Researcher: The target is a calcineurin-like phosphoesterase domain-containing protein from Ignavibacteriota: MRLAIISDIHSNLEALEKSLEVVAEQKVDKVVCLGDIIGYGANPNECIELVREATPHVLLGNHDEAALDLSKTEYFNPFARVAAEWTNKELTKANAEYVQGLPYTLELDGLLFVHSSPFEPDAWHYVLSVADAQFNFDYFTQATCFIGHSHVPHVFCDDGYTREFAAGKKFIINVGSVGQPRDNDWRLSLGIVDTGRWSYENIRSDYDVEKAAEKIRKAGLPKALADRLLMGR

The starting nanobody, numbered sequentially along its chain, is: QVQLVESGGGLVQAGGSLRLSCAASGITVSDSDSGWYRQAPGKERELVAGISALGGSTYYADSVKGRFTISRDNAKNTVYLQMNSLKPEDTAVYYCAAGHEKLPGKLYWGQGTQVTVSS

Modeller: All structures and outcomes here are computed predictions, not laboratory measurements.

Researcher: What does K102D, in the binder's CDR3, do?

Modeller: Predicted affinity rises, and this design becomes the incumbent. K102 has no consistent partner, whereas the aspartate rests against target R182 and forms a backbone hydrogen bond with it. Binder D33 and E101 gain hydrogen bonds to target N77 and R228, and binder S57 meets target A224. A negative charge probably suits this arginine-rich patch better than a positive one.

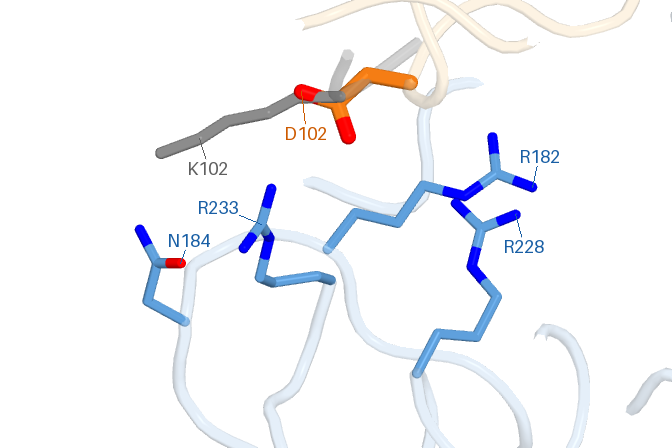
K102D, with the old side chain gray, the new one orange, and target R182, N184, R228 and R233 blue. Only one of the repeated predictions is pictured each time, with dashes for its possible hydrogen bonds; a bond that most other predictions lack is treated as absent in the text.

Researcher: And S34D, in CDR1?

Modeller: Predicted binding is about the same, so the incumbent stays. Serine and aspartate both only graze target P78, which may leave the new charge little to act on. Binder S57 loses its contact with target A224 at no evident cost.

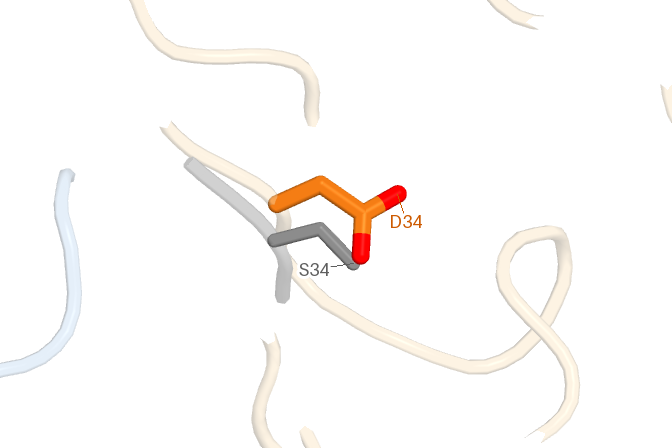
S34D, with no target residue near enough to draw.

Researcher: How about G35V/L107I, in CDR1 and CDR3?

Modeller: That design is predicted to bind far worse. In the incumbent, G35 lies at the edge of target P78 and L107 leans on target N77. The variant has no reliable placement, so its contacts are unknown. Both new side chains branch close to the backbone and could be awkward to fit, but neither can be blamed alone.

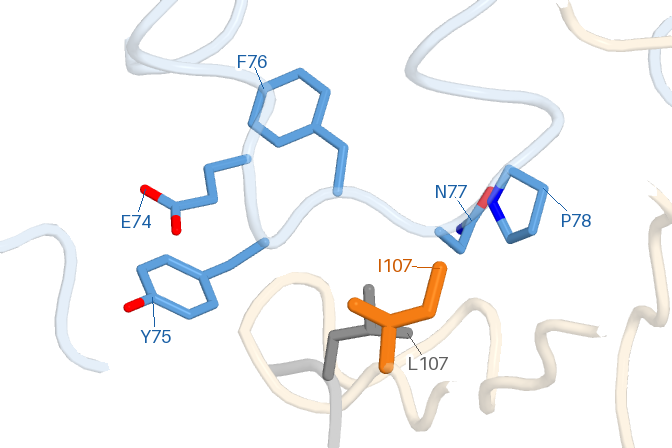
L107I, with target E74, Y75, F76, N77 and P78.

Researcher: What happens with D33K, in CDR1?

Modeller: Predicted affinity falls sharply. D33 hydrogen-bonds to target N77 and sits against target F79, while the lysine variant yields no trustworthy complex. A long, positive side chain probably cannot replace a short hydrogen-bond acceptor here.

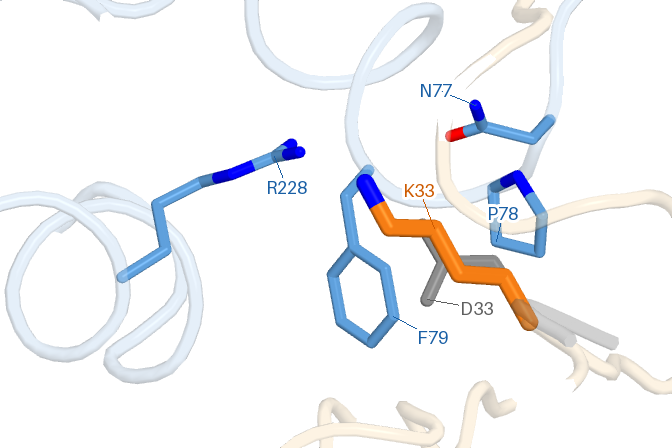
D33K, with target N77, P78, F79 and R228.

Researcher: And Y59N/D102E, across CDR2 and CDR3?

Modeller: Predicted binding is weaker. Binder position 59 trades its contact with target V82 for one with F79, and position 102 leaves target R182, only brushing L128. Backbone hydrogen bonds from binder E101 to target R228 and from binder P104 to target N77 also disappear. The missing ring, the longer acid or both could be responsible.

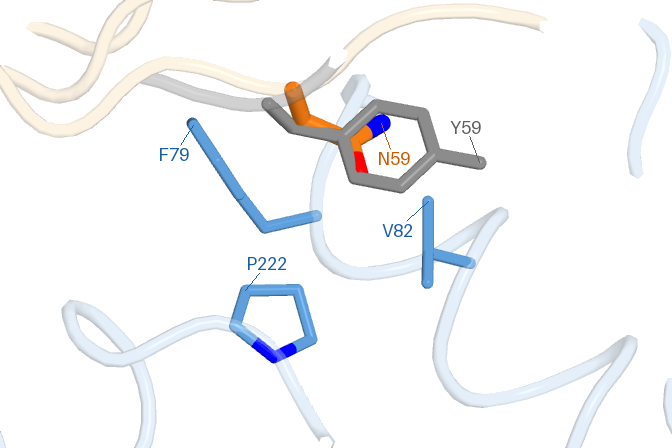
Y59N, with target F79, V82 and P222.

Researcher: What about G50Q, in CDR2?

Modeller: It is predicted to bind much worse. G50 makes only glancing contact with target P78 and F79, and the glutamine variant cannot be placed with confidence. There may be no room for a long side chain beside those two rings.

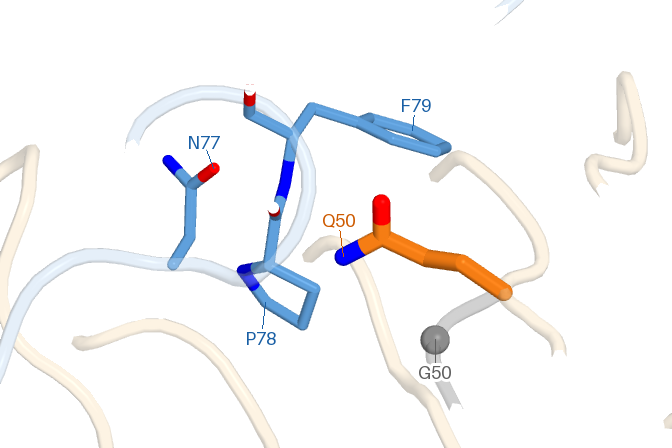
G50Q, with target N77, P78 and F79.

Researcher: How does S57P/L107F, in CDR2 and CDR3, fare?

Modeller: Predicted affinity falls a long way. Proline gives up serine's contact with target A224 and just skims F79. Phenylalanine extends leucine's contact with target N77 to F76 and P78, but binder E101, D102 and L103 lose interactions with target R228, R182 and L128, respectively. The ring may displace CDR3, or proline may distort CDR2; this design cannot separate the two.

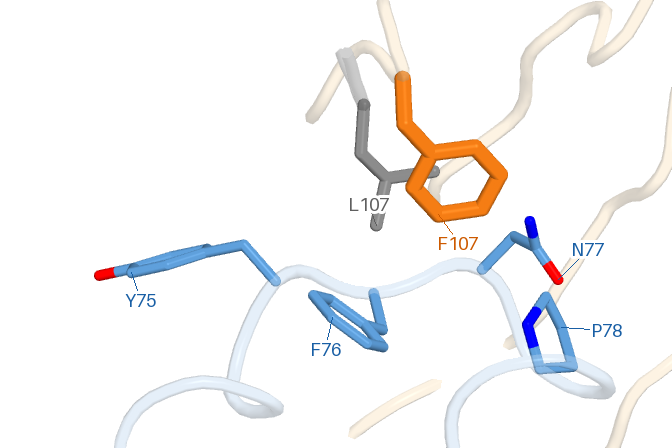
L107F, with target Y75, F76, N77 and P78.

Researcher: What comes of G55L/E101L, in the same two loops?

Modeller: This design is predicted to bind better and becomes the incumbent. G55 has no regular contact, whereas leucine lies against target D227 and M231. L101 gives up glutamate's salt bridge to target R233, now hardly reaching it, and its backbone hydrogen bond to target R228.

Elsewhere, binder S57 gains a hydrogen bond to target D227, and binder Y59 and P104 meet target P222 and Y126. Binder Y37 and D102 lose hydrogen bonds, and binder L103 leaves target Y126. Fuller coverage of the target helix carrying D227 and M231 plausibly outweighs the losses, though neither edit is isolated.

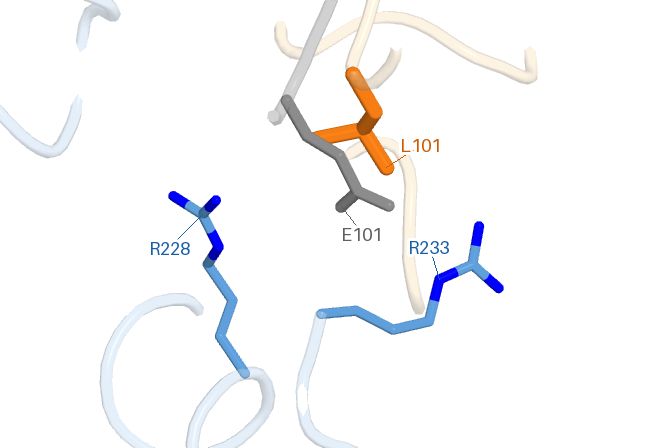
E101L, with target R228 and R233.

Researcher: And L55K on that design?

Modeller: Predicted affinity is essentially unchanged, so leucine stays. Lysine keeps the contact with target M231 but drops the one with D227. Its hydrocarbon stem may stand in for leucine.

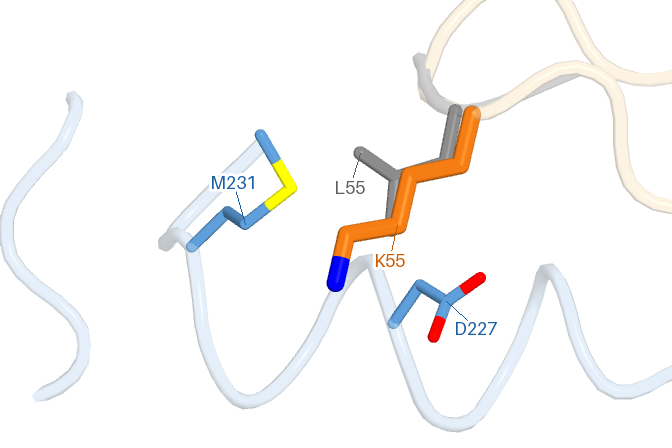
L55K, with target D227 and M231.

Researcher: What does Y59W do in CDR2?

Modeller: Predicted binding is stronger, making this the incumbent. Tryptophan touches the same target residues as tyrosine: F79, V82 and P222. The partners alone do not explain the gain, but the broader ring may cover this nonpolar patch more fully.

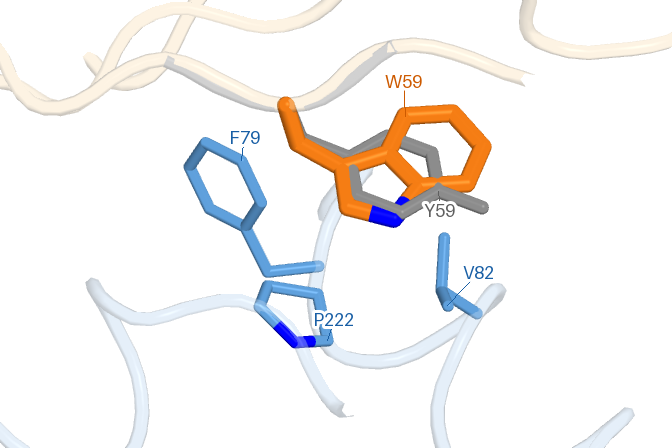
Y59W, with target F79, V82 and P222.

Researcher: How about I51T, also in CDR2?

Modeller: Predicted affinity falls steeply. Either residue scarcely reaches target F79. Binder P104 loses target L128 while binder Y37 gains target P78, which hardly accounts for so large a drop. Isoleucine may support the loop from within in a way that smaller, polar threonine cannot.

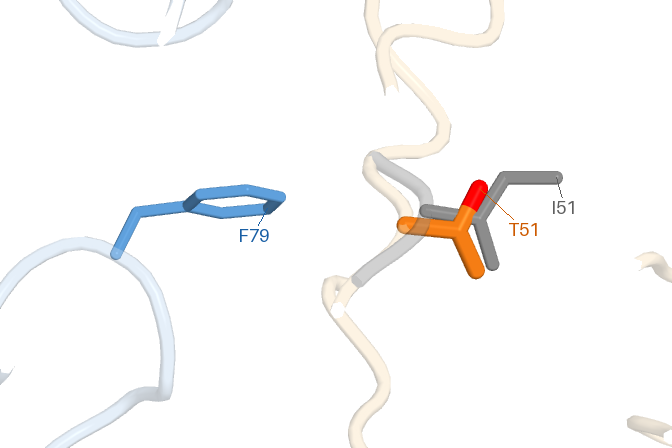
I51T, with target F79.

Researcher: And L107Y, in CDR3?

Modeller: The design is predicted to bind worse. Leucine in this incumbent rests on target Y75, while tyrosine lies against N77 and P78 instead. The bulkier ring seems to fit this stretch of the target less well.

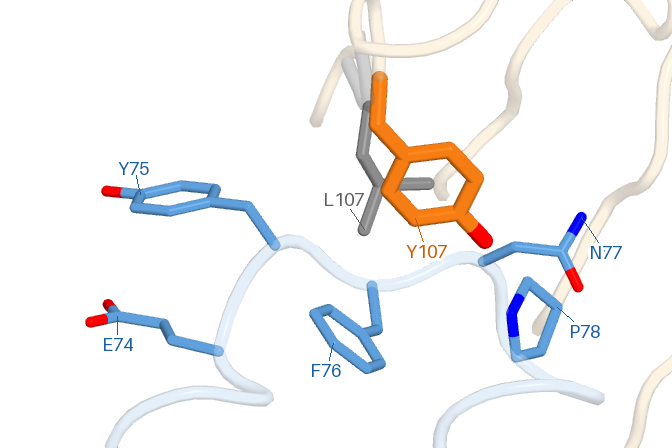
L107Y, with target E74, Y75, F76, N77 and P78.

Researcher: What happens with I51F?

Modeller: Predicted binding is far weaker. Isoleucine has only a marginal contact with target F79 to lose, yet phenylalanine leaves no dependable binding arrangement. Together with threonine, this suggests that the position needs isoleucine's shape as well as its nonpolar character.

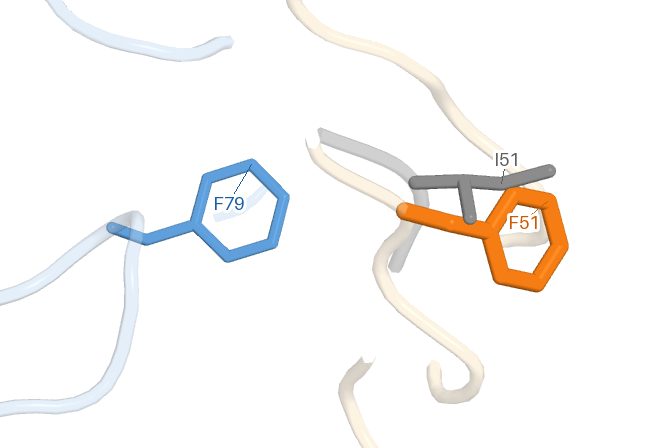
I51F, with target F79.

Researcher: What about G50M/S57N, both in CDR2?

Modeller: The pair is predicted to bind much worse. The incumbent has G50 just beside target F79 and S57 hydrogen-bonded to target D227; the variant's position is too uncertain to read contacts from. Crowding at position 50 would agree with G50Q, but asparagine could contribute too.

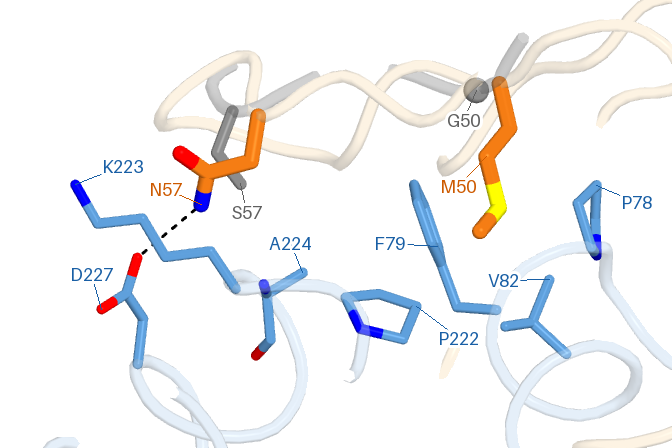
G50M/S57N, with target residues including P78, F79, A224 and D227.

Researcher: And W59R?

Modeller: Predicted affinity falls heavily. Tryptophan covers target F79, V82 and P222, whereas arginine gives no convincing complex. A flexible, charged side chain is probably a poor match for that hydrophobic surface.

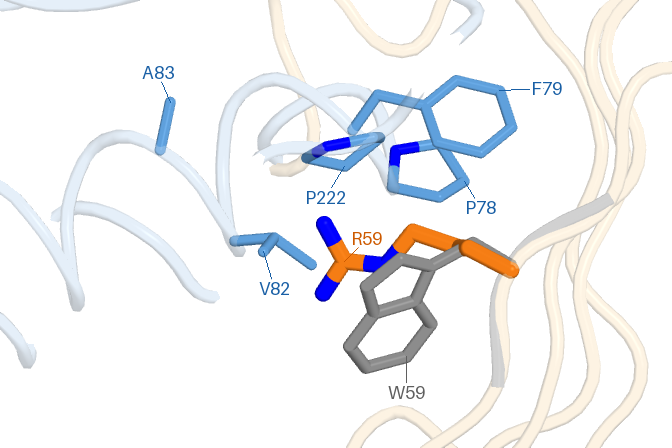
W59R laid onto the earlier design's pose, with target P78, F79, V82, A83 and P222.

Researcher: How does L54W, in CDR2, turn out?

Modeller: Predicted binding is much weaker. Leucine nestles among target R228, M231 and R233, and tryptophan retains only R233. Binder Y37, S57 and L103 pick up contacts, while binder P104 loses target L128. The large ring probably cannot settle where leucine does.

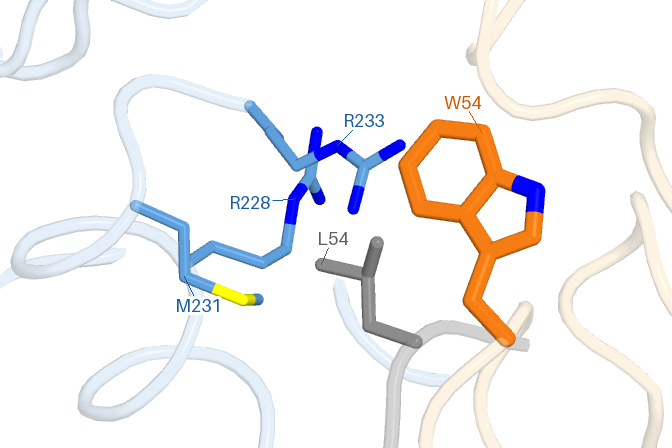
L54W, with target R228, M231 and R233.

Researcher: What does L55K do with W59 present?

Modeller: Predicted affinity holds about level, and the incumbent stays. Of leucine's target partners, lysine this time keeps D227 and loses M231. Despite the opposite charges, no salt bridge to D227 appears.

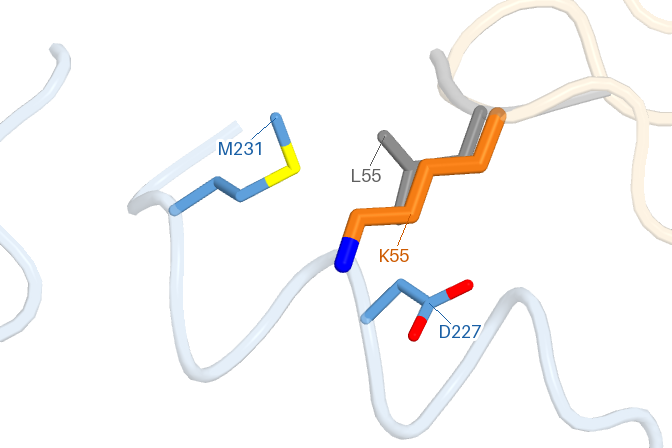
L55K, with target D227 and M231.

Researcher: Which design is best overall?

Modeller: The one carrying G55L/Y59W/E101L/K102D. It is predicted to bind far better than the start, with a confidently modelled interface: QVQLVESGGGLVQAGGSLRLSCAASGITVSDSDSGWYRQAPGKERELVAGISALLGSTWYADSVKGRFTISRDNAKNTVYLQMNSLKPEDTAVYYCAAGHLDLPGKLYWGQGTQVTVSS

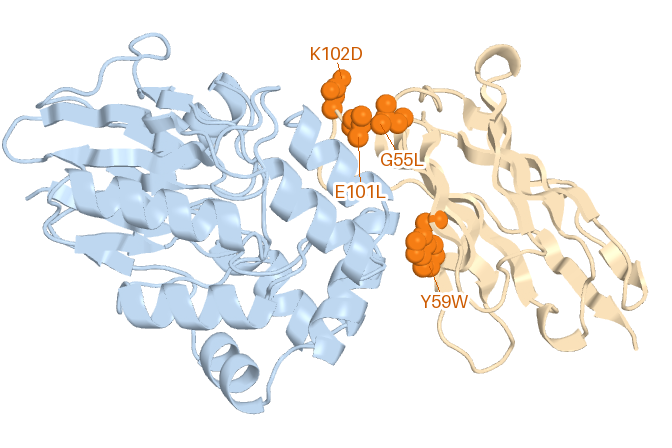
The final complex, with the target pale blue, the binder pale orange and the side chains changed by G55L/Y59W/E101L/K102D as orange spheres.

Researcher: So what does this target want from a binder?

Modeller: The predictions favor a CDR2 that matches the target's nonpolar surfaces: a broad aromatic at binder position 59 over target F79, V82 and P222, and leucine at 54 among target R228, M231 and R233. Binder position 55 accepts leucine or lysine near target D227 and M231. Short polar side chains supply hydrogen bonds, from binder D33 to target N77 and from binder S57 to target D227, although S57 is never edited alone.

In CDR3, they favor aspartate over lysine at 102. In the final model it forms a salt bridge with target R233, while binder L101 makes a backbone hydrogen bond to target R182. Binder P104 lies on target Y126 and L128, and binder L107 and W109 on target Y75.

On the binder, the predictions argue against positive charge at 33 or 59, tryptophan at 54 and tyrosine at 107. They also favor keeping G50 and I51, where every replacement tried is predicted to bind far worse even though those residues hardly touch the target.